Mutating a minibinder against a type II methyltransferase

The target was a type II methyltransferase from a Candidatus Woesearchaeota archaeon.

Target sequence: MTIKQSWFVMPYKLKKIRFNGESGFRYPEEFAEKFIKEFTQKGDKILDPFAGFGTTLLAAQKLGRIGVGIEYDQSRCEYIQERIKSPSQIIHGDSLKIADYNLPRFDFSLTSPPYMQSSDKENPLSNYTKPGVYAQYLKDLRKIYSQIKKIMKKNATIVIEVSNTFRAGHPMTPLAFDVARKISKILYFERELIYCVKDGKLKPGIANHSYCLIFKNK

Starting binder, 90 residues: MSLEEEYEKEARRILRMMRHEQMMFSVVPEDIKKQAKKVLKDAYKYVYNRFSKEPDFDEKLFEKAFKKARKEFNSFVRERVRDAEEAEKQ

Co-folded model of the target and the binder:
Amino acid sequence: MTIKQSWFVMPYKLKKIRFNGESGFRYPEEFAEKFIKEFTQKGDKILDPFAGFGTTLLAAQKLGRIGVGIEYDQSRCEYIQERIKSPSQIIHGDSLKIADYNLPRFDFSLTSPPYMQSSDKENPLSNYTKPGVYAQYLKDLRKIYSQIKKIMKKNATIVIEVSNTFRAGHPMTPLAFDVARKISKILYFERELIYCVKDGKLKPGIANHSYCLIFKNK
Amino acid sequence: MSLEEEYEKEARRILRMMRHEQMMFSVVPEDIKKQAKKVLKDAYKYVYNRFSKEPDFDEKLFEKAFKKARKEFNSFVRERVRDAEEAEKQ
């Protein structure tokens, strides 16, 4: 590991994508490339359990790695499928059912899970199909990572990029800290690395940084 | 499950997903209202495009189902605006 600082500065520049309703809630392609280069070699297998629009899979493919992603939304899966090639793979599925997909063992995992505010009444990890509460979100995330642990190689690195969340009229949700604490119960929490947005301004409701929670599968 | 129920279920899911993703950082009442209009337009187009490709697509049933699904979304927006207005007074 060549990390010499517990933080790094990078512009938040997203490649434009042609998809109706794209929110901009994804890390930059440069971010994915940084971590893939740091923690993997060409030919390595990379898991993204929350593929979204495929930023991690496309970065892996560009860099000669093999990306496997899981995405619940059919239209997003179709978008990704058109842009990846074998042996990279997108699974139209539920991350809570990772054990059912007979996946290979992975060298690395990199993702940003869908966020939840403590006052939200729906759990994104149920893929918005039913109501949910914040405590259940944390339990579901742990359940997902308990399954991921079993399909990661020994000493593989697992990175979760997440920030704390804000809602008008509510205390800040310490999402990054709660995720770190919850996942630490099943994976070795090696360190945090703070992504600081270059020239990012603190605005109401918007963090100008996020936490890259770095775990090992010991 | 009927075709109308299938349309409504997916419309609700997409409205929940897009409001969650697109409105997470909308904290000022005017911003919330503006983003809510965009979410509604994006979600309608998204779900319509998803189902209009199917050979059994029934546009009349789709319009009916989407109208039902947006009732929950409208309630969500009213609650978010109310909370944000209260926060501005503090």

Every structure and binding outcome here was computed, and none was measured.

Variant 1. Binding after Y46V/K53N was predicted to be about the same as for the starting binder. Tyr46, in binder helix 2, had lain against target Phe19, Asp73 and Ser75 and hydrogen-bonded to Asp73, whereas the small valine only grazed target Asn20. In a binder loop, asparagine gave up Lys53's faint contact with target Glu78. Binder His20 and Phe25 gained contacts, which may have offset these losses. Neither mutation was kept.

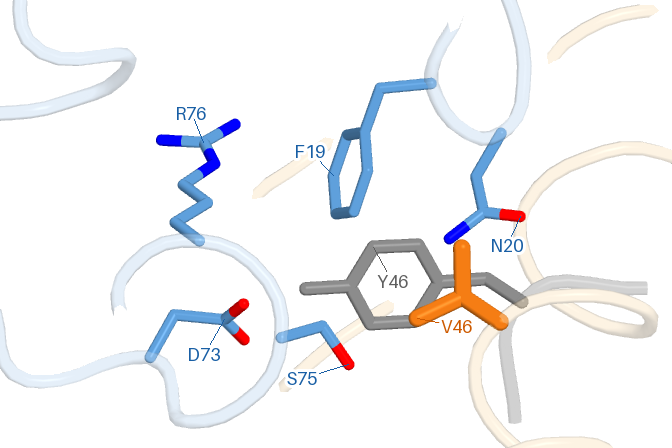
Y46V near target Phe19, Asp73 and Ser75, with the old side chain in gray, the new one in orange and target residues in blue. Here and below, any dashes link polar atoms that lie close in one sampled model; a bond that most other predictions lack is treated as absent in the text.

Variant 2. Bearing D83K, the binder was predicted to hold the target with essentially unchanged strength. Asp83, in binder helix 3, only brushed target Ala168 and His170, and lysine only brushed Ala168. With so little contact, reversing the charge apparently cost little in this parent, which was retained.

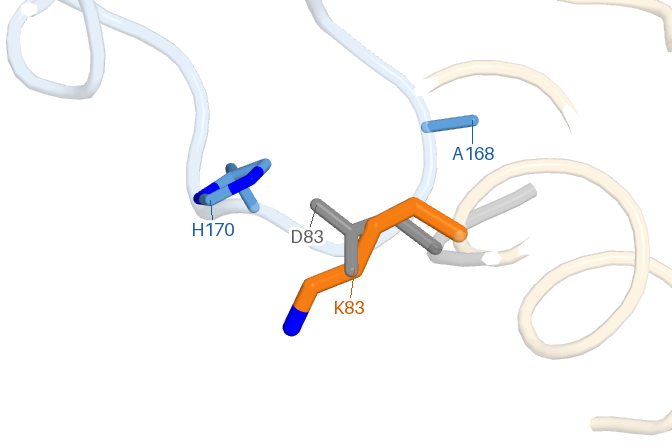
D83K with target Ala168 and His170.

Variant 3. With R13M, predicted binding held steady against the parent. Arg13, in binder helix 1, had rested on target Tyr72 and Tyr128 and formed a salt bridge with Asp73. Uncharged methionine met target Asn127 instead, while binder His20 gained a hydrogen bond to target Glu122. The salt bridge seemed dispensable, but arginine stayed.

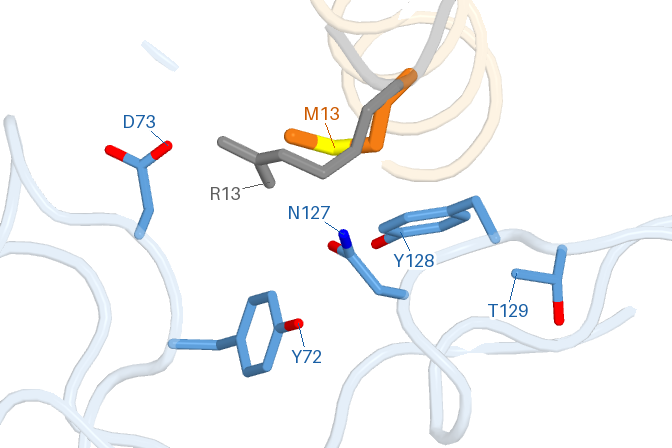
R13M among target Tyr72, Asp73, Asn127 and Tyr128.

Variant 4. When R80Y was made, predicted binding went up. Arg80, in binder helix 3, had pressed against target Arg167, putting positive charges side by side. Tyrosine preserved the contact and probably relieved the repulsion, since a neutral aromatic ring is a good neighbour for arginine. Elsewhere, binder Arg19 gained a salt bridge to target Asp120, and binder His20 contacted and hydrogen-bonded to target Glu122. This variant became the parent.

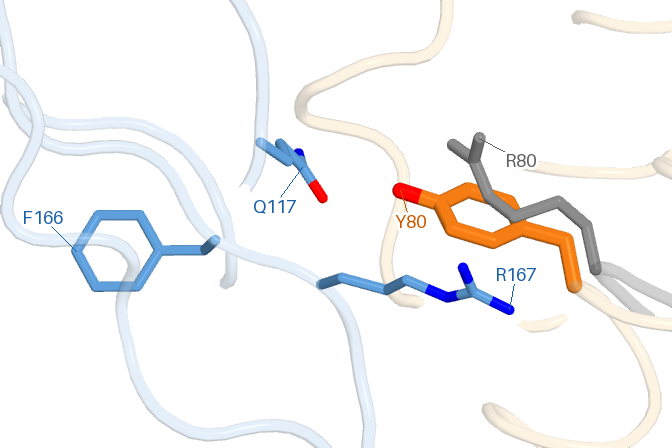
R80Y beside target Gln117, Phe166 and Arg167.

Variant 5. E21Y/F25L seemed to hurt binding badly in the prediction. Glu21, in binder helix 1, had formed a salt bridge with target Arg76 and a hydrogen bond with Ser23; tyrosine made neither and leaned on target Phe25. The binder's own Phe25, in the loop after helix 1, had reached target Phe25, Tyr115, Thr165 and Gly205, but the smaller leucine retained only the first. Binder Arg19 also lost its bridge to target Asp120. Lost charge pairing and reduced packing could both have contributed, and the pair was dropped.

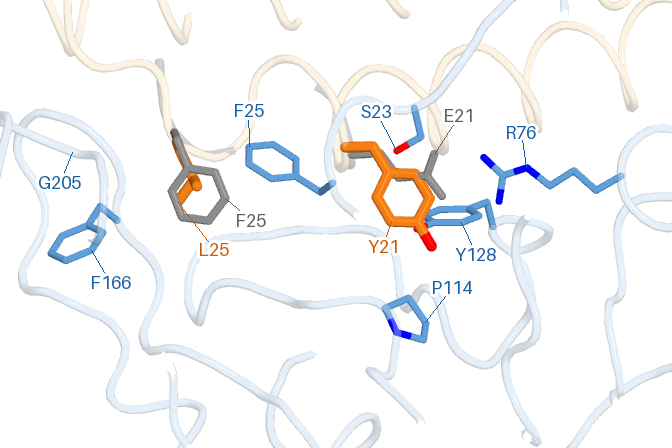
E21Y/F25L with target Ser23, Phe25, Arg76 and Gly205.

Variant 6. Carrying M17R, the binder formed a modelled interaction that roughly matched the parent's. Met17, in binder helix 1, had sat against target Arg76 and Tyr128. Arginine kept the Tyr128 contact and added salt bridges to target Glu22 and Asp73, but brought its charge near Arg76. Attraction and repulsion may have cancelled on this mixed surface. Methionine was retained.

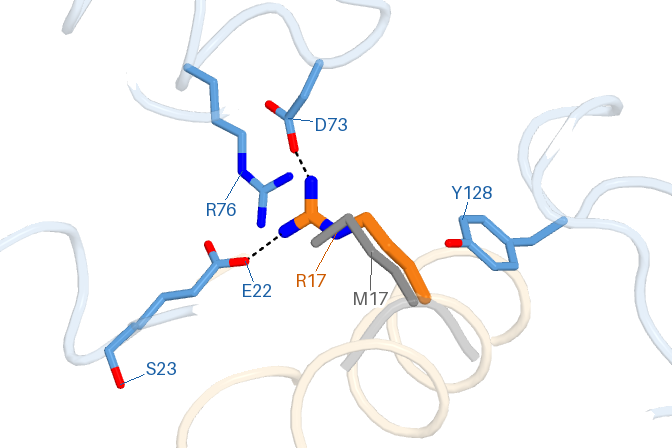
M17R among target Glu22, Asp73, Arg76 and Tyr128.

Variant 7. Predicted binding after R16Y was about the same. Arg16, in binder helix 1, had lain along target Glu122 and Tyr128 and hydrogen-bonded to the Tyr128 backbone. Tyrosine covered the same residues without that bond, while binder His20 gained a bond to the target Tyr115 backbone. The mutation was not kept.

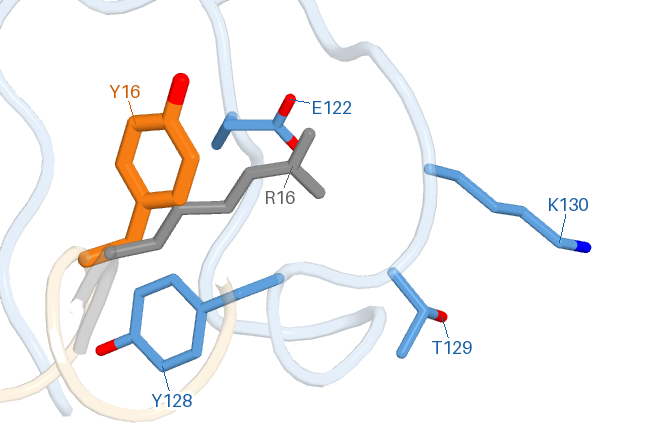
R16Y beside target Glu122 and Tyr128.

Variant 8. Bearing R16K, the binder was expected to bind about as strongly as the parent. Lysine preserved the positive charge and the contacts with target Glu122 and Tyr128, but it too lacked the backbone hydrogen bond. That bond therefore appeared to contribute little, and the parent stood.

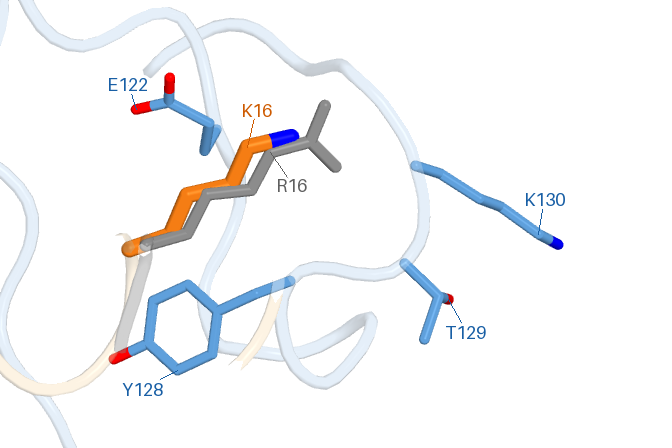
R16K with target Glu122, Tyr128 and Thr129.

Variant 9. With R16I, computed binding again held steady. Even a branched hydrocarbon side chain maintained contact with target Glu122 and Tyr128. Binder Met24 and Phe25 shed some contacts, while binder His20, Val27 and Asn49 gained others. In this parent, position 16 seemed to need little more than a side chain covering that patch. Arginine remained.

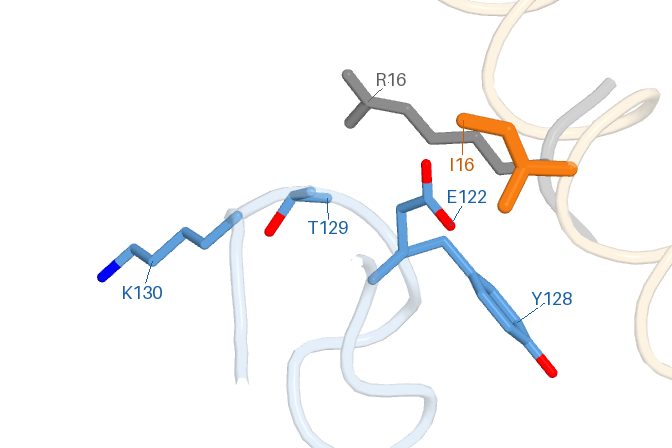
R16I against target Glu122 and Tyr128.

Variant 10. When Y46R was made, predicted binding stayed put. Like tyrosine, arginine reached from binder helix 2 to target Phe19 and Ser75. It replaced the hydrogen bond to target Asp73 with salt bridges to Asp73 and Glu22, but also approached target Arg76. As at binder position 17, the nearby positive charge may have offset the new pairings. Tyrosine stayed.

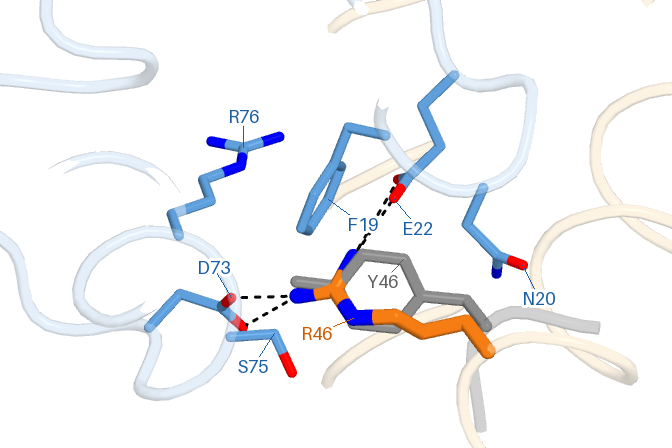
Y46R among target Phe19, Glu22, Asp73, Ser75 and Arg76.

Variant 11. E79Q seemed not to matter for predicted binding. Glu79, in binder helix 3, had formed a salt bridge with target Arg167, and neutral glutamine found no lasting partner. Binder Arg50 gained a hydrogen bond to target Gln74, while binder His20, Met24 and Phe25 lost contacts. The contacts did not explain why these losses were tolerated. The parent was unchanged.

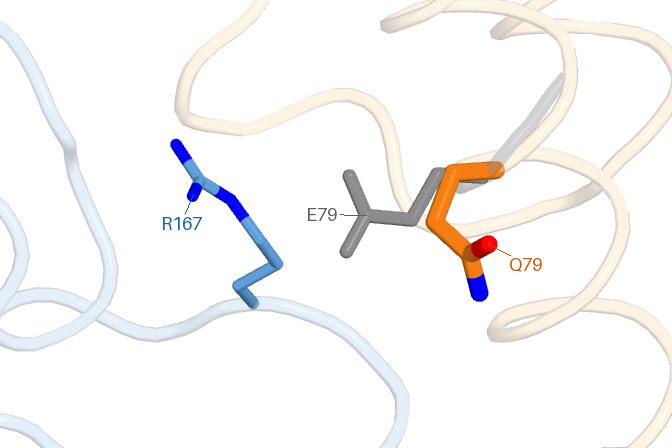
E79Q near target Arg167.

Variant 12. Carrying M17Q/E21Y, the binder formed a weaker modelled interaction than the parent. In binder helix 1, Gln17 kept methionine's contact with target Tyr128 but lost Arg76. Tyr21 met target Pro114 and hydrogen-bonded to the backbone of Pro113 and Tyr115, abandoning glutamate's links to Ser23 and Arg76. Binder Phe25 also lost some packing. Both variants containing E21Y had now fared worse, suggesting that the acid mattered, although that mutation was never tested alone. The pair was discarded.

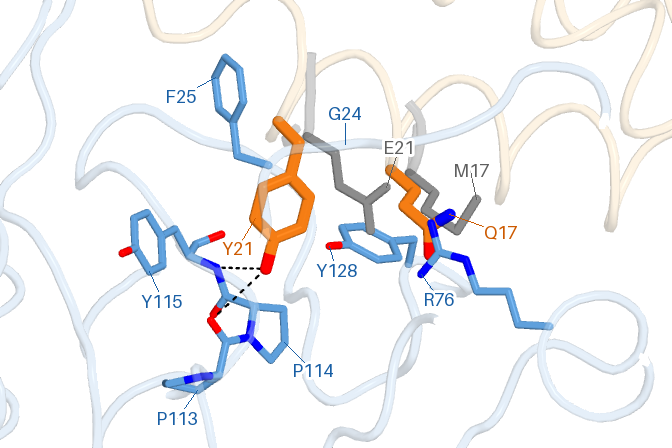
M17Q/E21Y with target Arg76, Pro113, Pro114, Tyr115 and Tyr128.

Variant 13. Binding after H20Q was predicted to be stronger. His20, in binder helix 1, had sat among target Asp120, Glu122 and Tyr128, hydrogen-bonding to Glu122. Glutamine retained that bond and the contacts with Asp120 and Tyr128, and added a hydrogen bond to the Glu122 backbone. Its flexible amide probably fitted this target loop better than the rigid ring. The variant, now carrying H20Q/R80Y, became the parent.

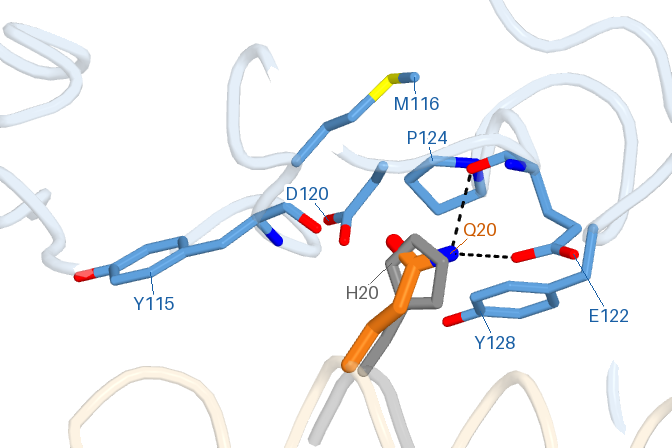
H20Q among target Asp120, Glu122 and Tyr128.

Variant 14. Bearing D83T, the binder was predicted to bind less strongly. In this parent, binder Asp83 formed a salt bridge with target Arg167 and a hydrogen bond with His170, whereas threonine merely skimmed Ala168 and Gly169. Salt bridges from binder Glu79 to target Arg167 and from binder Arg19 to target Asp120 also disappeared. D83K had been tolerated when Asp83 was hardly engaged, so the acid's value apparently depended on its having formed these bonds. Aspartate was retained.

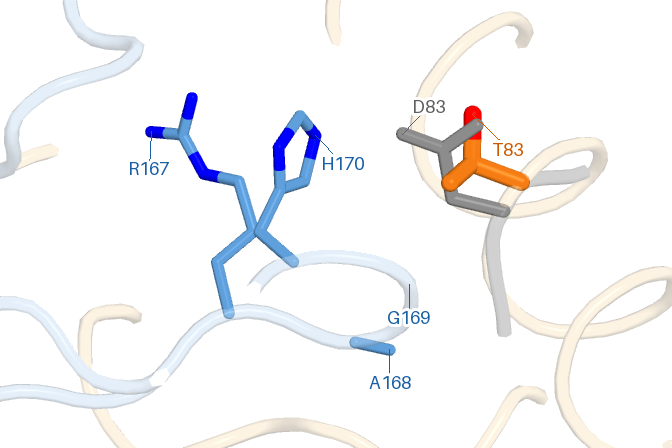
D83T beside target Arg167, Ala168, Gly169 and His170.

Variant 15. With M18H/V27T, predicted binding improved over the parent. In binder helix 1, Met18 had touched target Glu22; histidine instead hydrogen-bonded to the target Gly21 backbone and rested against Ser23. In the following binder loop, Val27 had contacted target Phe166, Arg167, Ala168, Pro204 and Gly205, while the more polar threonine only grazed Phe166 and Ala168. However, binder Met24 gained a backbone-to-backbone hydrogen bond with target Phe166, and binder Phe25 reached target Ala207. The new histidine bond, a resettled loop or both could have accounted for the gain. Both mutations were carried forward.

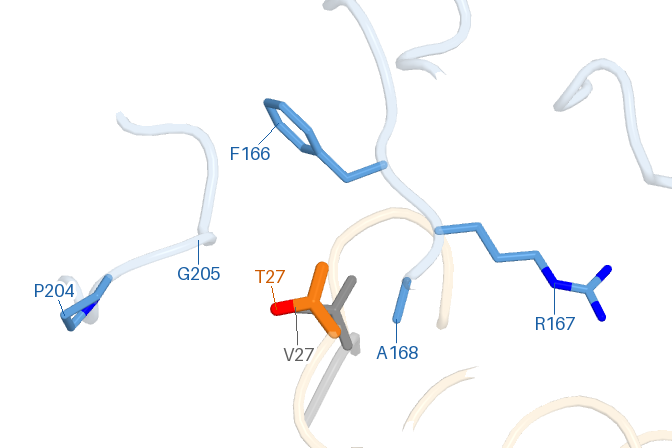
V27T with target Phe166, Arg167, Ala168, Pro204 and Gly205.

Variant 16. When R16M/A84V was made, predicted binding went down. Binder Arg16 now had a salt bridge to target Glu122 as well as its bond to the Tyr128 backbone, and methionine kept only the packing against those residues. In binder helix 3, Val84 contacted target Ala168 more fully than alanine had, but neighbouring Asp83 lost its links to target Arg167 and His170. Earlier replacements of Arg16 had been tolerated before its salt bridge appeared. Losing that bridge or disturbing Asp83 might each explain the decline, and the pair was dropped.

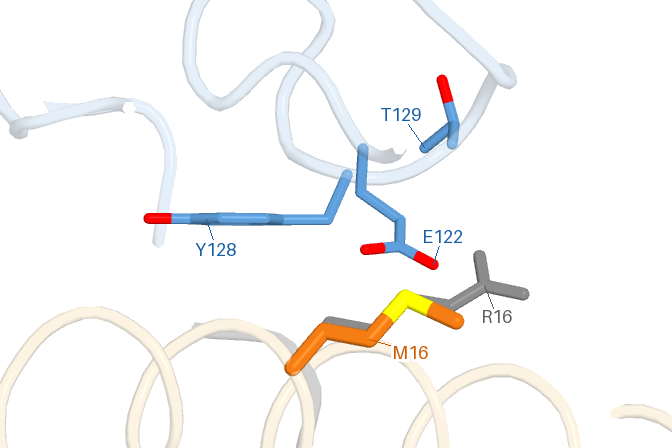
R16M beside target Glu122, Tyr128 and Thr129.

The best design was variant 15, carrying M18H/H20Q/V27T/R80Y. Its predicted binding was far better than that of the starting binder, and its interface was modelled with confidence.

Final sequence: MSLEEEYEKEARRILRMHRQEQMMFSTVPEDIKKQAKKVLKDAYKYVYNRFSKEPDFDEKLFEKAFKKARKEFNSFVREYVRDAEEAEKQ

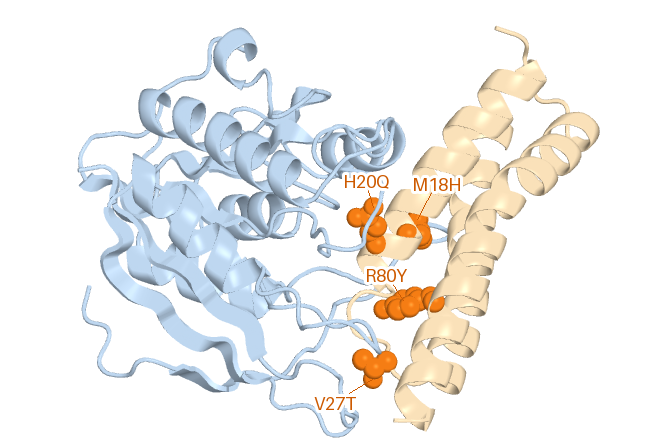
The final complex, with the target in pale blue, the binder in pale orange and side chains that differ from the start as orange spheres.

For this target, the predictions favored a binder whose first helix offered a flexible amide at position 20 to the target loop around Asp120, Glu122 and Tyr128. An acid at binder position 21, paired with target Arg76, and a large aromatic at position 25, lying against target Thr165 and Phe166, appeared worth preserving, though they were changed only in double mutants. Histidine at 18 and threonine at 27 were favored as a pair. Facing target Arg167, the predictions preferred neutral, aromatic tyrosine at binder position 80 and aspartate at 83, which also reached target His170.

Binder positions 13, 16, 17, 46 and 79 tolerated the single mutations tried, although arginine at 16 was the safer choice once it paired with target Glu122. The predictions argued against placing a positive charge at binder position 80 beside target Arg167, against the combinations that put tyrosine at 21, and against removing Asp83 once it was engaged. Adding arginine to reach target Glu22 and Asp73, next to Arg76, brought no predicted gain.